# Side-chain replacements in a minibinder against a DUF192 protein

The target is a DUF192 domain-containing protein from Bacillota.

Target sequence: MEIYNTTRQVVLAEDVQVAVNFFDRLKGLLGRREFRVGEGLLLKPCRAVHSCFMLFPIDVVFLDDQMVVVHIIEGLPPFRLSPVIYEASSVLELPAGVTRLSGTRIGDRLSLRVSFH

Starting minibinder sequence: SVAEEVRALINEARSYELSPEVKGVVDFLEANLIKYEALEAKGEATELQREQMEGVALQLEFLIEDAREAQQ

This is the structural model for those sequences.
Amino acid sequence: MEIYNTTRQVVLAEDVQVAVNFFDRLKGLLGRREFRVGEGLLLKPCRAVHSCFMLFPIDVVFLDDQMVVVHIIEGLPPFRLSPVIYEASSVLELPAGVTRLSGTRIGDRLSLRVSFH
Amino acid sequence: SVAEEVRALINEARSYELSPEVKGVVDFLEANLIKYEALEAKGEATELQREQMEGVALQLEFLIEDAREAQQ
Repeated sequence: MEIYNTTRQVVLAEDVQVAVNFFDRLKGLLGRREFRVGEGLLLKPCRAVHSCFMLFPIDVVFLDDQMVVVHIIEGLPPFRLSPVIYEASSVLELPAGVTRLSGTRIGDRLSLRVSFH
Repeated sequence: SVAEEVRALINEARSYELSPEVKGVVDFLEANLIKYEALEAKGEATELQREQMEGVALQLEFLIEDAREAQQ
């Protein structure tokens, strides 16, 4: 699965795992030293995150039910809490720097697509 | 208060059989609650910190939901 920013016409991640509960998120992140280039984690449903098991900073993108970006935390360090983003229904976690390099901003629309590559 | 809600959720989460990794998450969230309780007692808790505790409550609710389903 990939996450595409349709507003900016850029791929944000080519290998996105979708976690629909607490335990699936935990399994996907345990022991990681980094996100690889092109990786991402989509947490659904979700309105707040923490970085307890992250060993590296991440970009955190909060999405509404239309997959429109409603909040961004660039480079959330390990062992931190996000606030609650009440408008969010899902959260996309990306390697630190991806939102800046892609030009992703509040108001952009994203899509989850089948990856063919 | 949000602190009382989070404390109750921590107590509920610990009533389930939790893996060491999940227990580590609960311990981390409780450490943040303890810091928040100290700030609240001094009248120094900020709105951002309160919103972070609301986020903690939501994350504990998801954890408990998963634990309940796994241990039905």

All structures and binding outcomes here are computed rather than measured, so experiments could show something different.

## Step 1: F28N

The F28N variant is predicted to associate with the target less readily than the starting design. In helix 2 of the binder, F28 rests against target residues H50, C52, F79 and L81. With asparagine there, the model finds no reliable placement for the binder. A small polar amide probably cannot cover this largely hydrophobic patch as the ring does, and F28 stays.

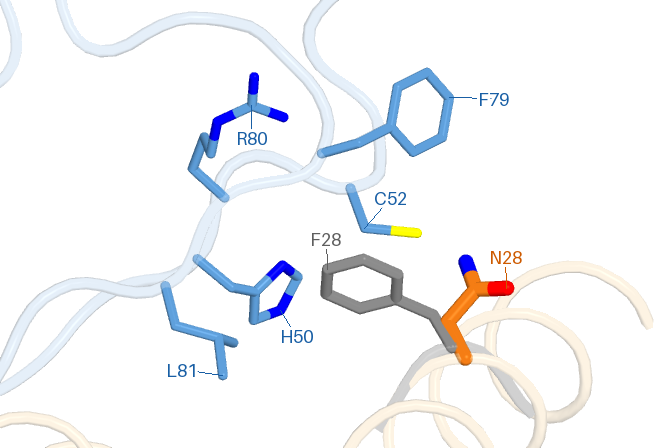
F28N overlaid on the earlier design's pose, with the old side chain in gray, the new one in orange and target residues H50, C52, F79, R80 and L81 in blue. In every panel, a dashed line is a polar contact in that particular model; the description keeps to bonds found in a majority of the models.

## Step 2: E21L

Per the model, binding moves sharply upward after E21L. The glutamate, in helix 2, contacts only target L30, whereas leucine reaches target L26, L30 and F53. All three are hydrophobic, so the likely benefit is that a nonpolar side chain fits among them without the cost of shielding a charge from water. Binder V25 loses its contact with target F22, apparently an affordable loss. The E21L variant becomes the running best.

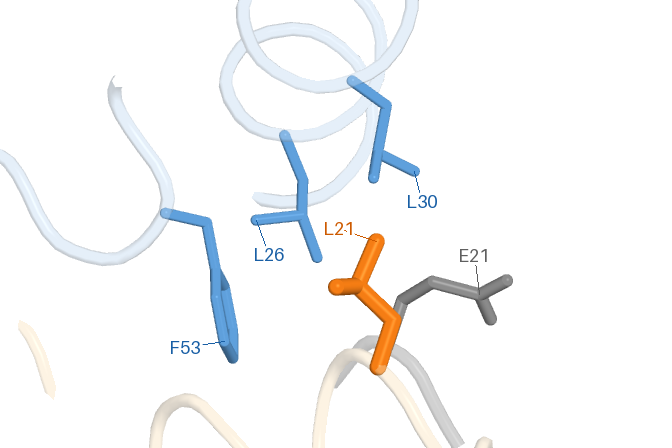
E21L beside target residues L26, L30 and F53.

## Step 3: E51L

In the presence of E51L, predicted binding is greatly diminished. Binder E51, in helix 3, lies against target P83 and forms a backbone-to-backbone hydrogen bond with target V84. Leucine could in principle keep both interactions, but the variant yields no dependable model of the complex, so the contacts do not explain the drop. The running best is unchanged.

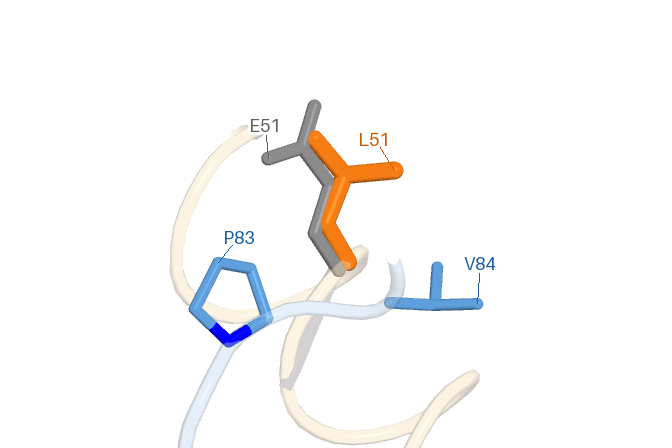
E51L overlaid on the earlier design's pose, with target residues P83 and V84.

## Step 4: L63V

Once L63V is introduced, the design is expected to become a much weaker binder. L63, in helix 3, leans on the ring of target F22, and the valine variant cannot be positioned with confidence. Valine is also hydrophobic, but it is shorter and branches next to the backbone, which suits a helix less well. Lost reach or a less stable helix could be responsible. L63 is retained.

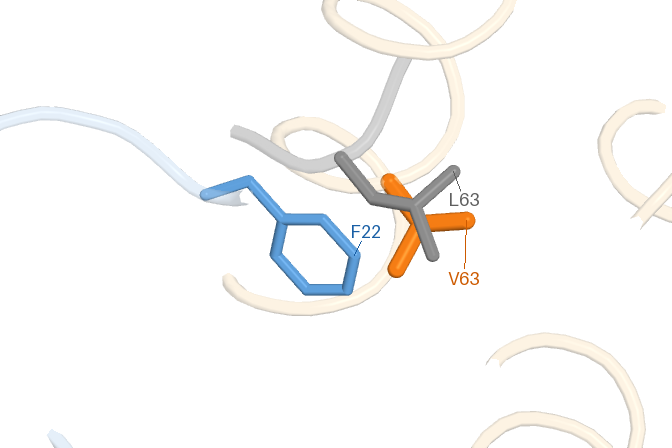
L63V next to target residue F22.

## Step 5: F62D

F62D probably improves binding, according to the model. In the running best, this helix 3 phenylalanine touches target N21, F22, R25 and P45. Aspartate trades that packing for a salt bridge with target R25. The result suggests that, next to an arginine, a complementary charge can be worth more than the broad contact of a ring. F62D is carried forward with E21L.

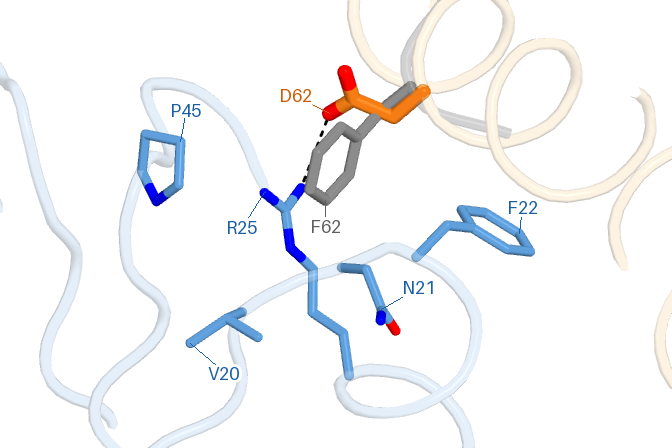
F62D among target residues V20, N21, F22, R25 and P45.

## Step 6: E51L with F62D in place

If the binder takes on E51L now, its engagement with the target is predicted to be enhanced. Leucine keeps the glutamate's contact with target P83 and the backbone hydrogen bond to target V84, and it adds packing against V84. Meanwhile, binder E54 loses contact with target V84, and binder Q59 with target A48.

A nonpolar side chain plausibly suits this proline and valine, yet the same replacement fares very badly in step 3. The two backgrounds differ only by F62D, and the contacts do not show why that matters. A replacement's outcome can evidently depend on the rest of the sequence. E51L joins the running best.

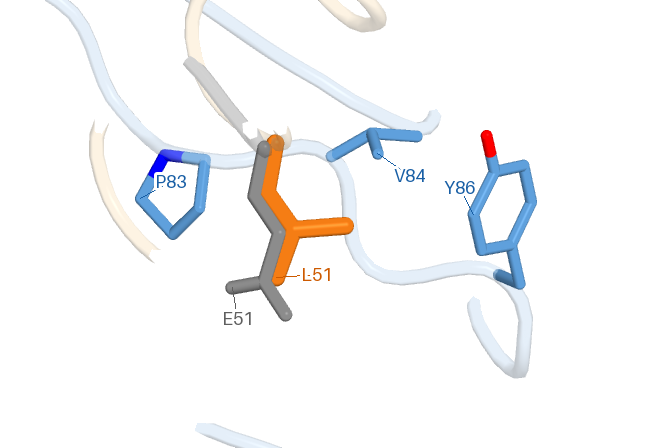
E51L beside target residues P83, V84 and Y86.

## Step 7: D66L

The D66L variant is computed to bind far less readily than the running best. Near the end of helix 3, D66 sits against target N21, F22 and F23 and hydrogen-bonds to the backbone of both phenylalanines. Leucine touches the same residues but cannot form those bonds, which probably accounts for the loss. Aromatic neighbors can make a site look hydrophobic even when their backbone needs a polar partner. D66 stays.

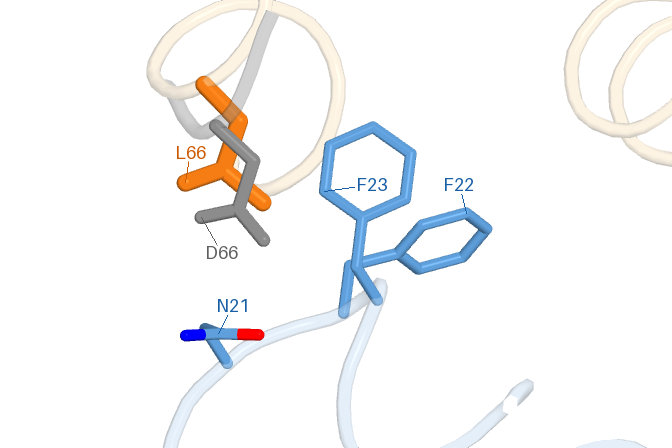
D66L with target residues N21, F22 and F23.

## Step 8: V22L

Modelled binding moves downward after V22L. Binder V22, in helix 2, contacts target F22 and F23. Leucine keeps both and reaches target L26, while binder D62 gains contact with target F22. These added contacts do not explain the decline, although the longer side chain may fit the space awkwardly. The running best keeps valine.

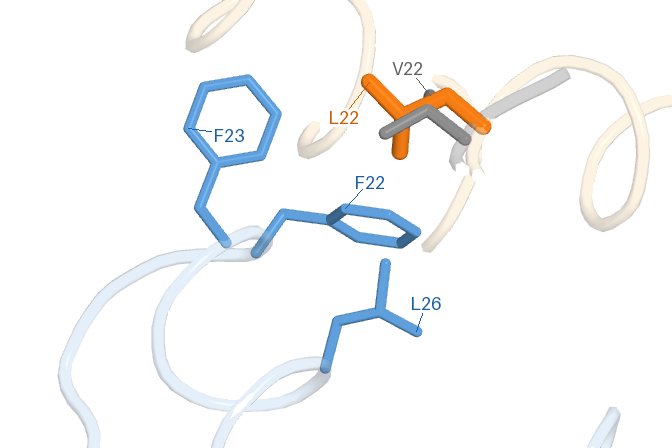
V22L near target residues F22, F23 and L26.

## Step 9: E54F

With E54F present, binding appears strongly diminished in the prediction. E54, in helix 3, both hydrogen-bonds to target Y86 and rests against it. Phenylalanine gives up Y86 and touches target V84 instead. That nonpolar contact seems a poor substitute for a carboxylate paired with the tyrosine, and the replacement is dropped.

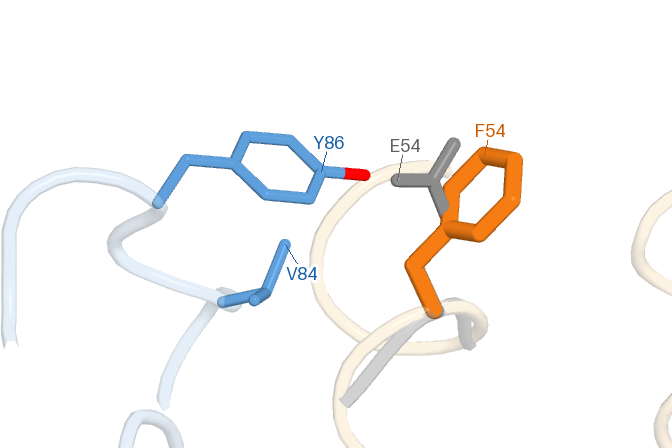
E54F with target residues V84 and Y86.

## Step 10: G55V

G55V makes the design a much weaker binder in the model. G55, in helix 3, only grazes target A48 and V84, and the valine variant has no trustworthy bound arrangement. Glycine may matter because its lack of a side chain lets the helix approach the target closely. Sparse contact need not mean there is room to fill. G55 is kept.

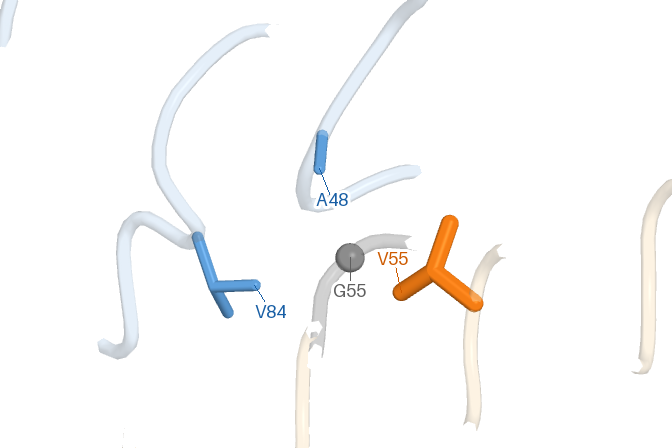
G55V near target residues A48 and V84.

## Step 11: Q52M

Q52M is predicted to impair binding. Q52, in helix 3, lies against target L81 and hydrogen-bonds to its backbone. Methionine contacts target L81 and P83, and binder Q59 regains target A48, but the hydrogen bond disappears. The extra packing apparently does not make up for that polar link, so Q52 remains.

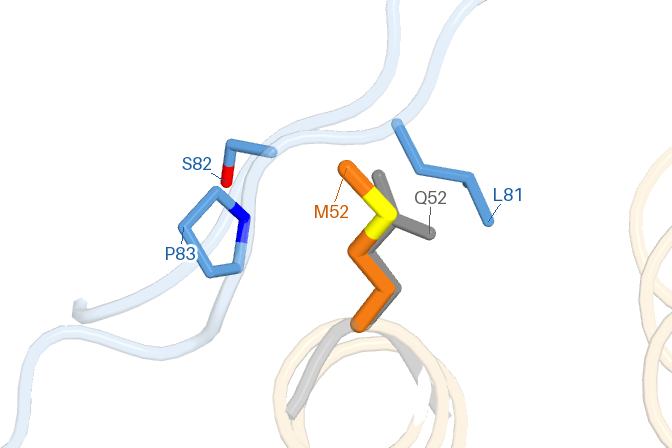
Q52M alongside target residues L81, S82 and P83.

## Step 12: L29F

If the binder takes on L29F, the model expects its engagement with the target to be enhanced. L29, in helix 2, only brushes target L81. The larger phenylalanine settles against both L81 and H50 of the target, and binder Q59 picks up contact with target A48. The ring likely fills space that leucine leaves open, with no hydrogen bond sacrificed. L29F is carried forward with E21L, F62D and E51L.

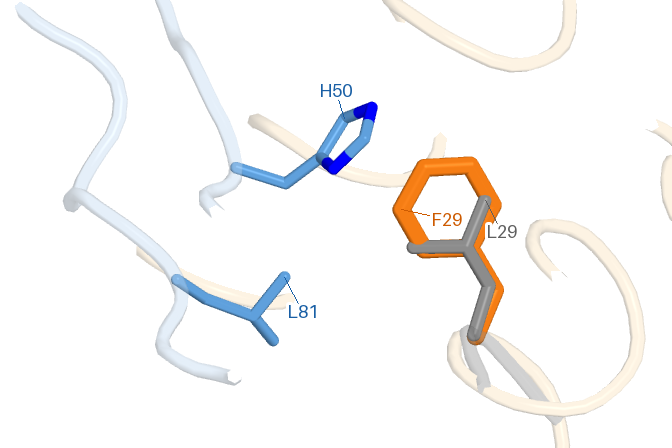
L29F beside target residues H50 and L81.

## Step 13: Q59R

The Q59R variant is predicted to associate far less readily than the running best. Q59, in helix 3, fits against target A48 and V49. Arginine instead brings a positive charge close to target R25, the salt-bridge partner of binder D62. Binder V22 gains contact with target F22, but binder V25 and E54 lose their packing against target H50 and Y86, respectively. Repulsion probably compounds a disturbed fit, and Q59 stays.

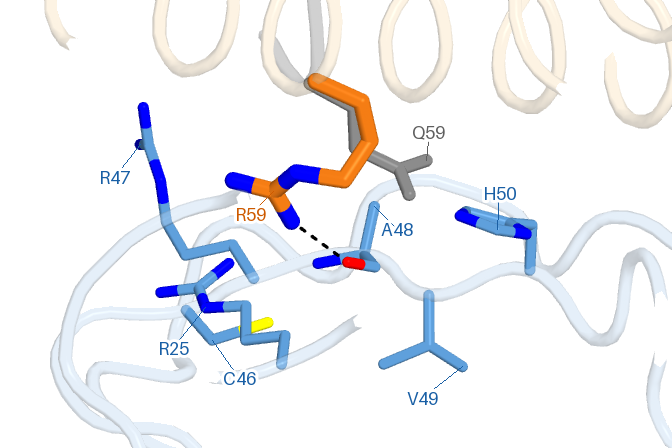
Q59R among target residues R25, C46, R47, A48, V49 and H50.

## Step 14: Q59P

Per the model, binding moves steeply downward after Q59P. Proline loses the glutamine's contacts with target A48 and V49 and only skims target F22. The changes at binder V22, E54 and V25 seen with arginine recur, and V25 also loses target L26. Proline tends to distort helices, but the shared losses suggest that both replacements upset a seating that glutamine supports. The running best stands.

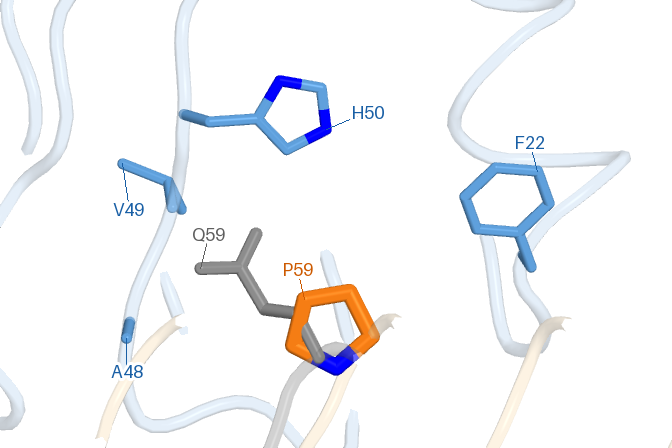
Q59P with target residues F22, A48, V49 and H50.

## Step 15: L48M

In the presence of L48M, computed binding appears essentially unaffected. At this position early in helix 3, leucine and methionine both rest on target P83. They are similar in size and both nonpolar, which probably lets either serve. With no clear gain, L48 is retained.

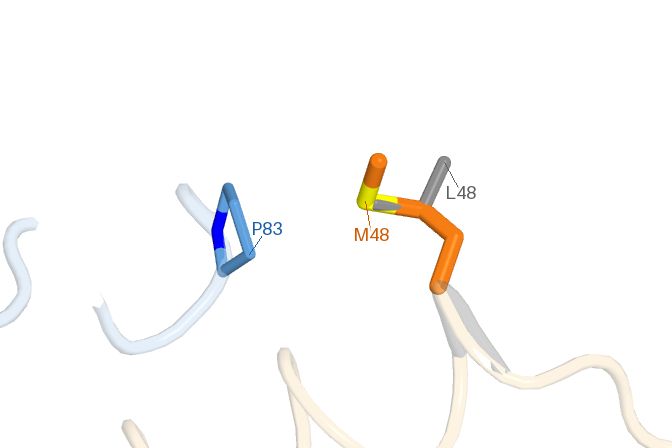
L48M next to target residue P83.

## Step 16: Q52F

Once Q52F is introduced, the design is expected to bind more weakly. The ring spreads over target L81, S82 and P83 but lacks the glutamine's hydrogen bond to the L81 backbone. Binder Q59 gains a hydrogen bond to the backbone of target H50, while binder L51 loses contact with target P83. As with methionine, wider packing seems not to compensate for the missing bond at position 52, and glutamine is kept.

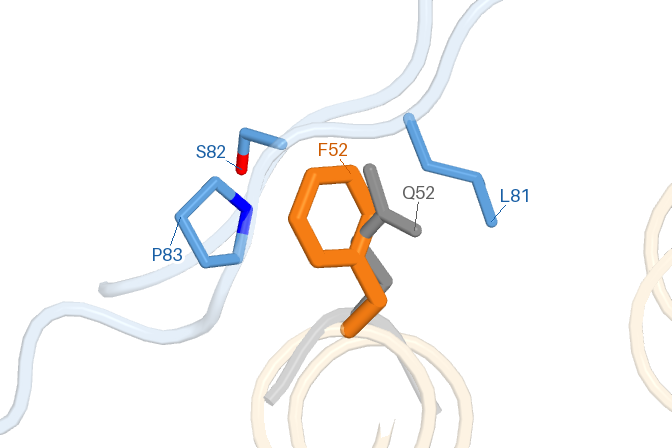
Q52F alongside target residues L81, S82 and P83.

## The design with E21L, L29F, E51L and F62D

The overall best is the design from step 12. It is predicted to bind far better than the starting design, and its interface is modelled with confidence.

Final sequence: SVAEEVRALINEARSYELSPLVKGVVDFFEANLIKYEALEAKGEATELQRLQMEGVALQLEDLIEDAREAQQ

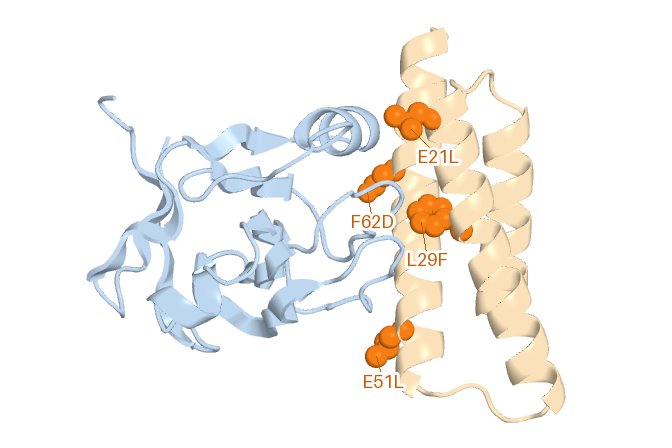
The whole final complex, with the target in pale blue, the binder in pale orange and the side chains that differ from the start as orange spheres.

## What this target wants from a binder

Along binder helix 2, the predictions favor a hydrophobic face. L21 meets target L30 and F53, while aromatic F28 and F29 together cover target H50, C52 and F79 through L81. The smaller V22 and V25 complete this face, with valine preferred over leucine at 22.

Along helix 3, they favor a mixture. Nonpolar side chains suit position 48, where leucine or methionine meets target P83, and position 63, where leucine meets target F22. Leucine at 51 is favored against target P83 and V84, though only in the background containing D62. The polar anchors are binder Q52 to the target L81 backbone, E54 to target Y86, D62 to target R25, and D66 to the backbone of target F22 and F23.

The predictions argue against trading the hydrogen bonds at binder positions 52, 54 and 66 for hydrophobic bulk. They also disfavor shrinking F28 to asparagine or L63 to valine, enlarging G55 to valine, and replacing Q59 with arginine or proline. Added packing is most promising where it leaves the polar anchors intact.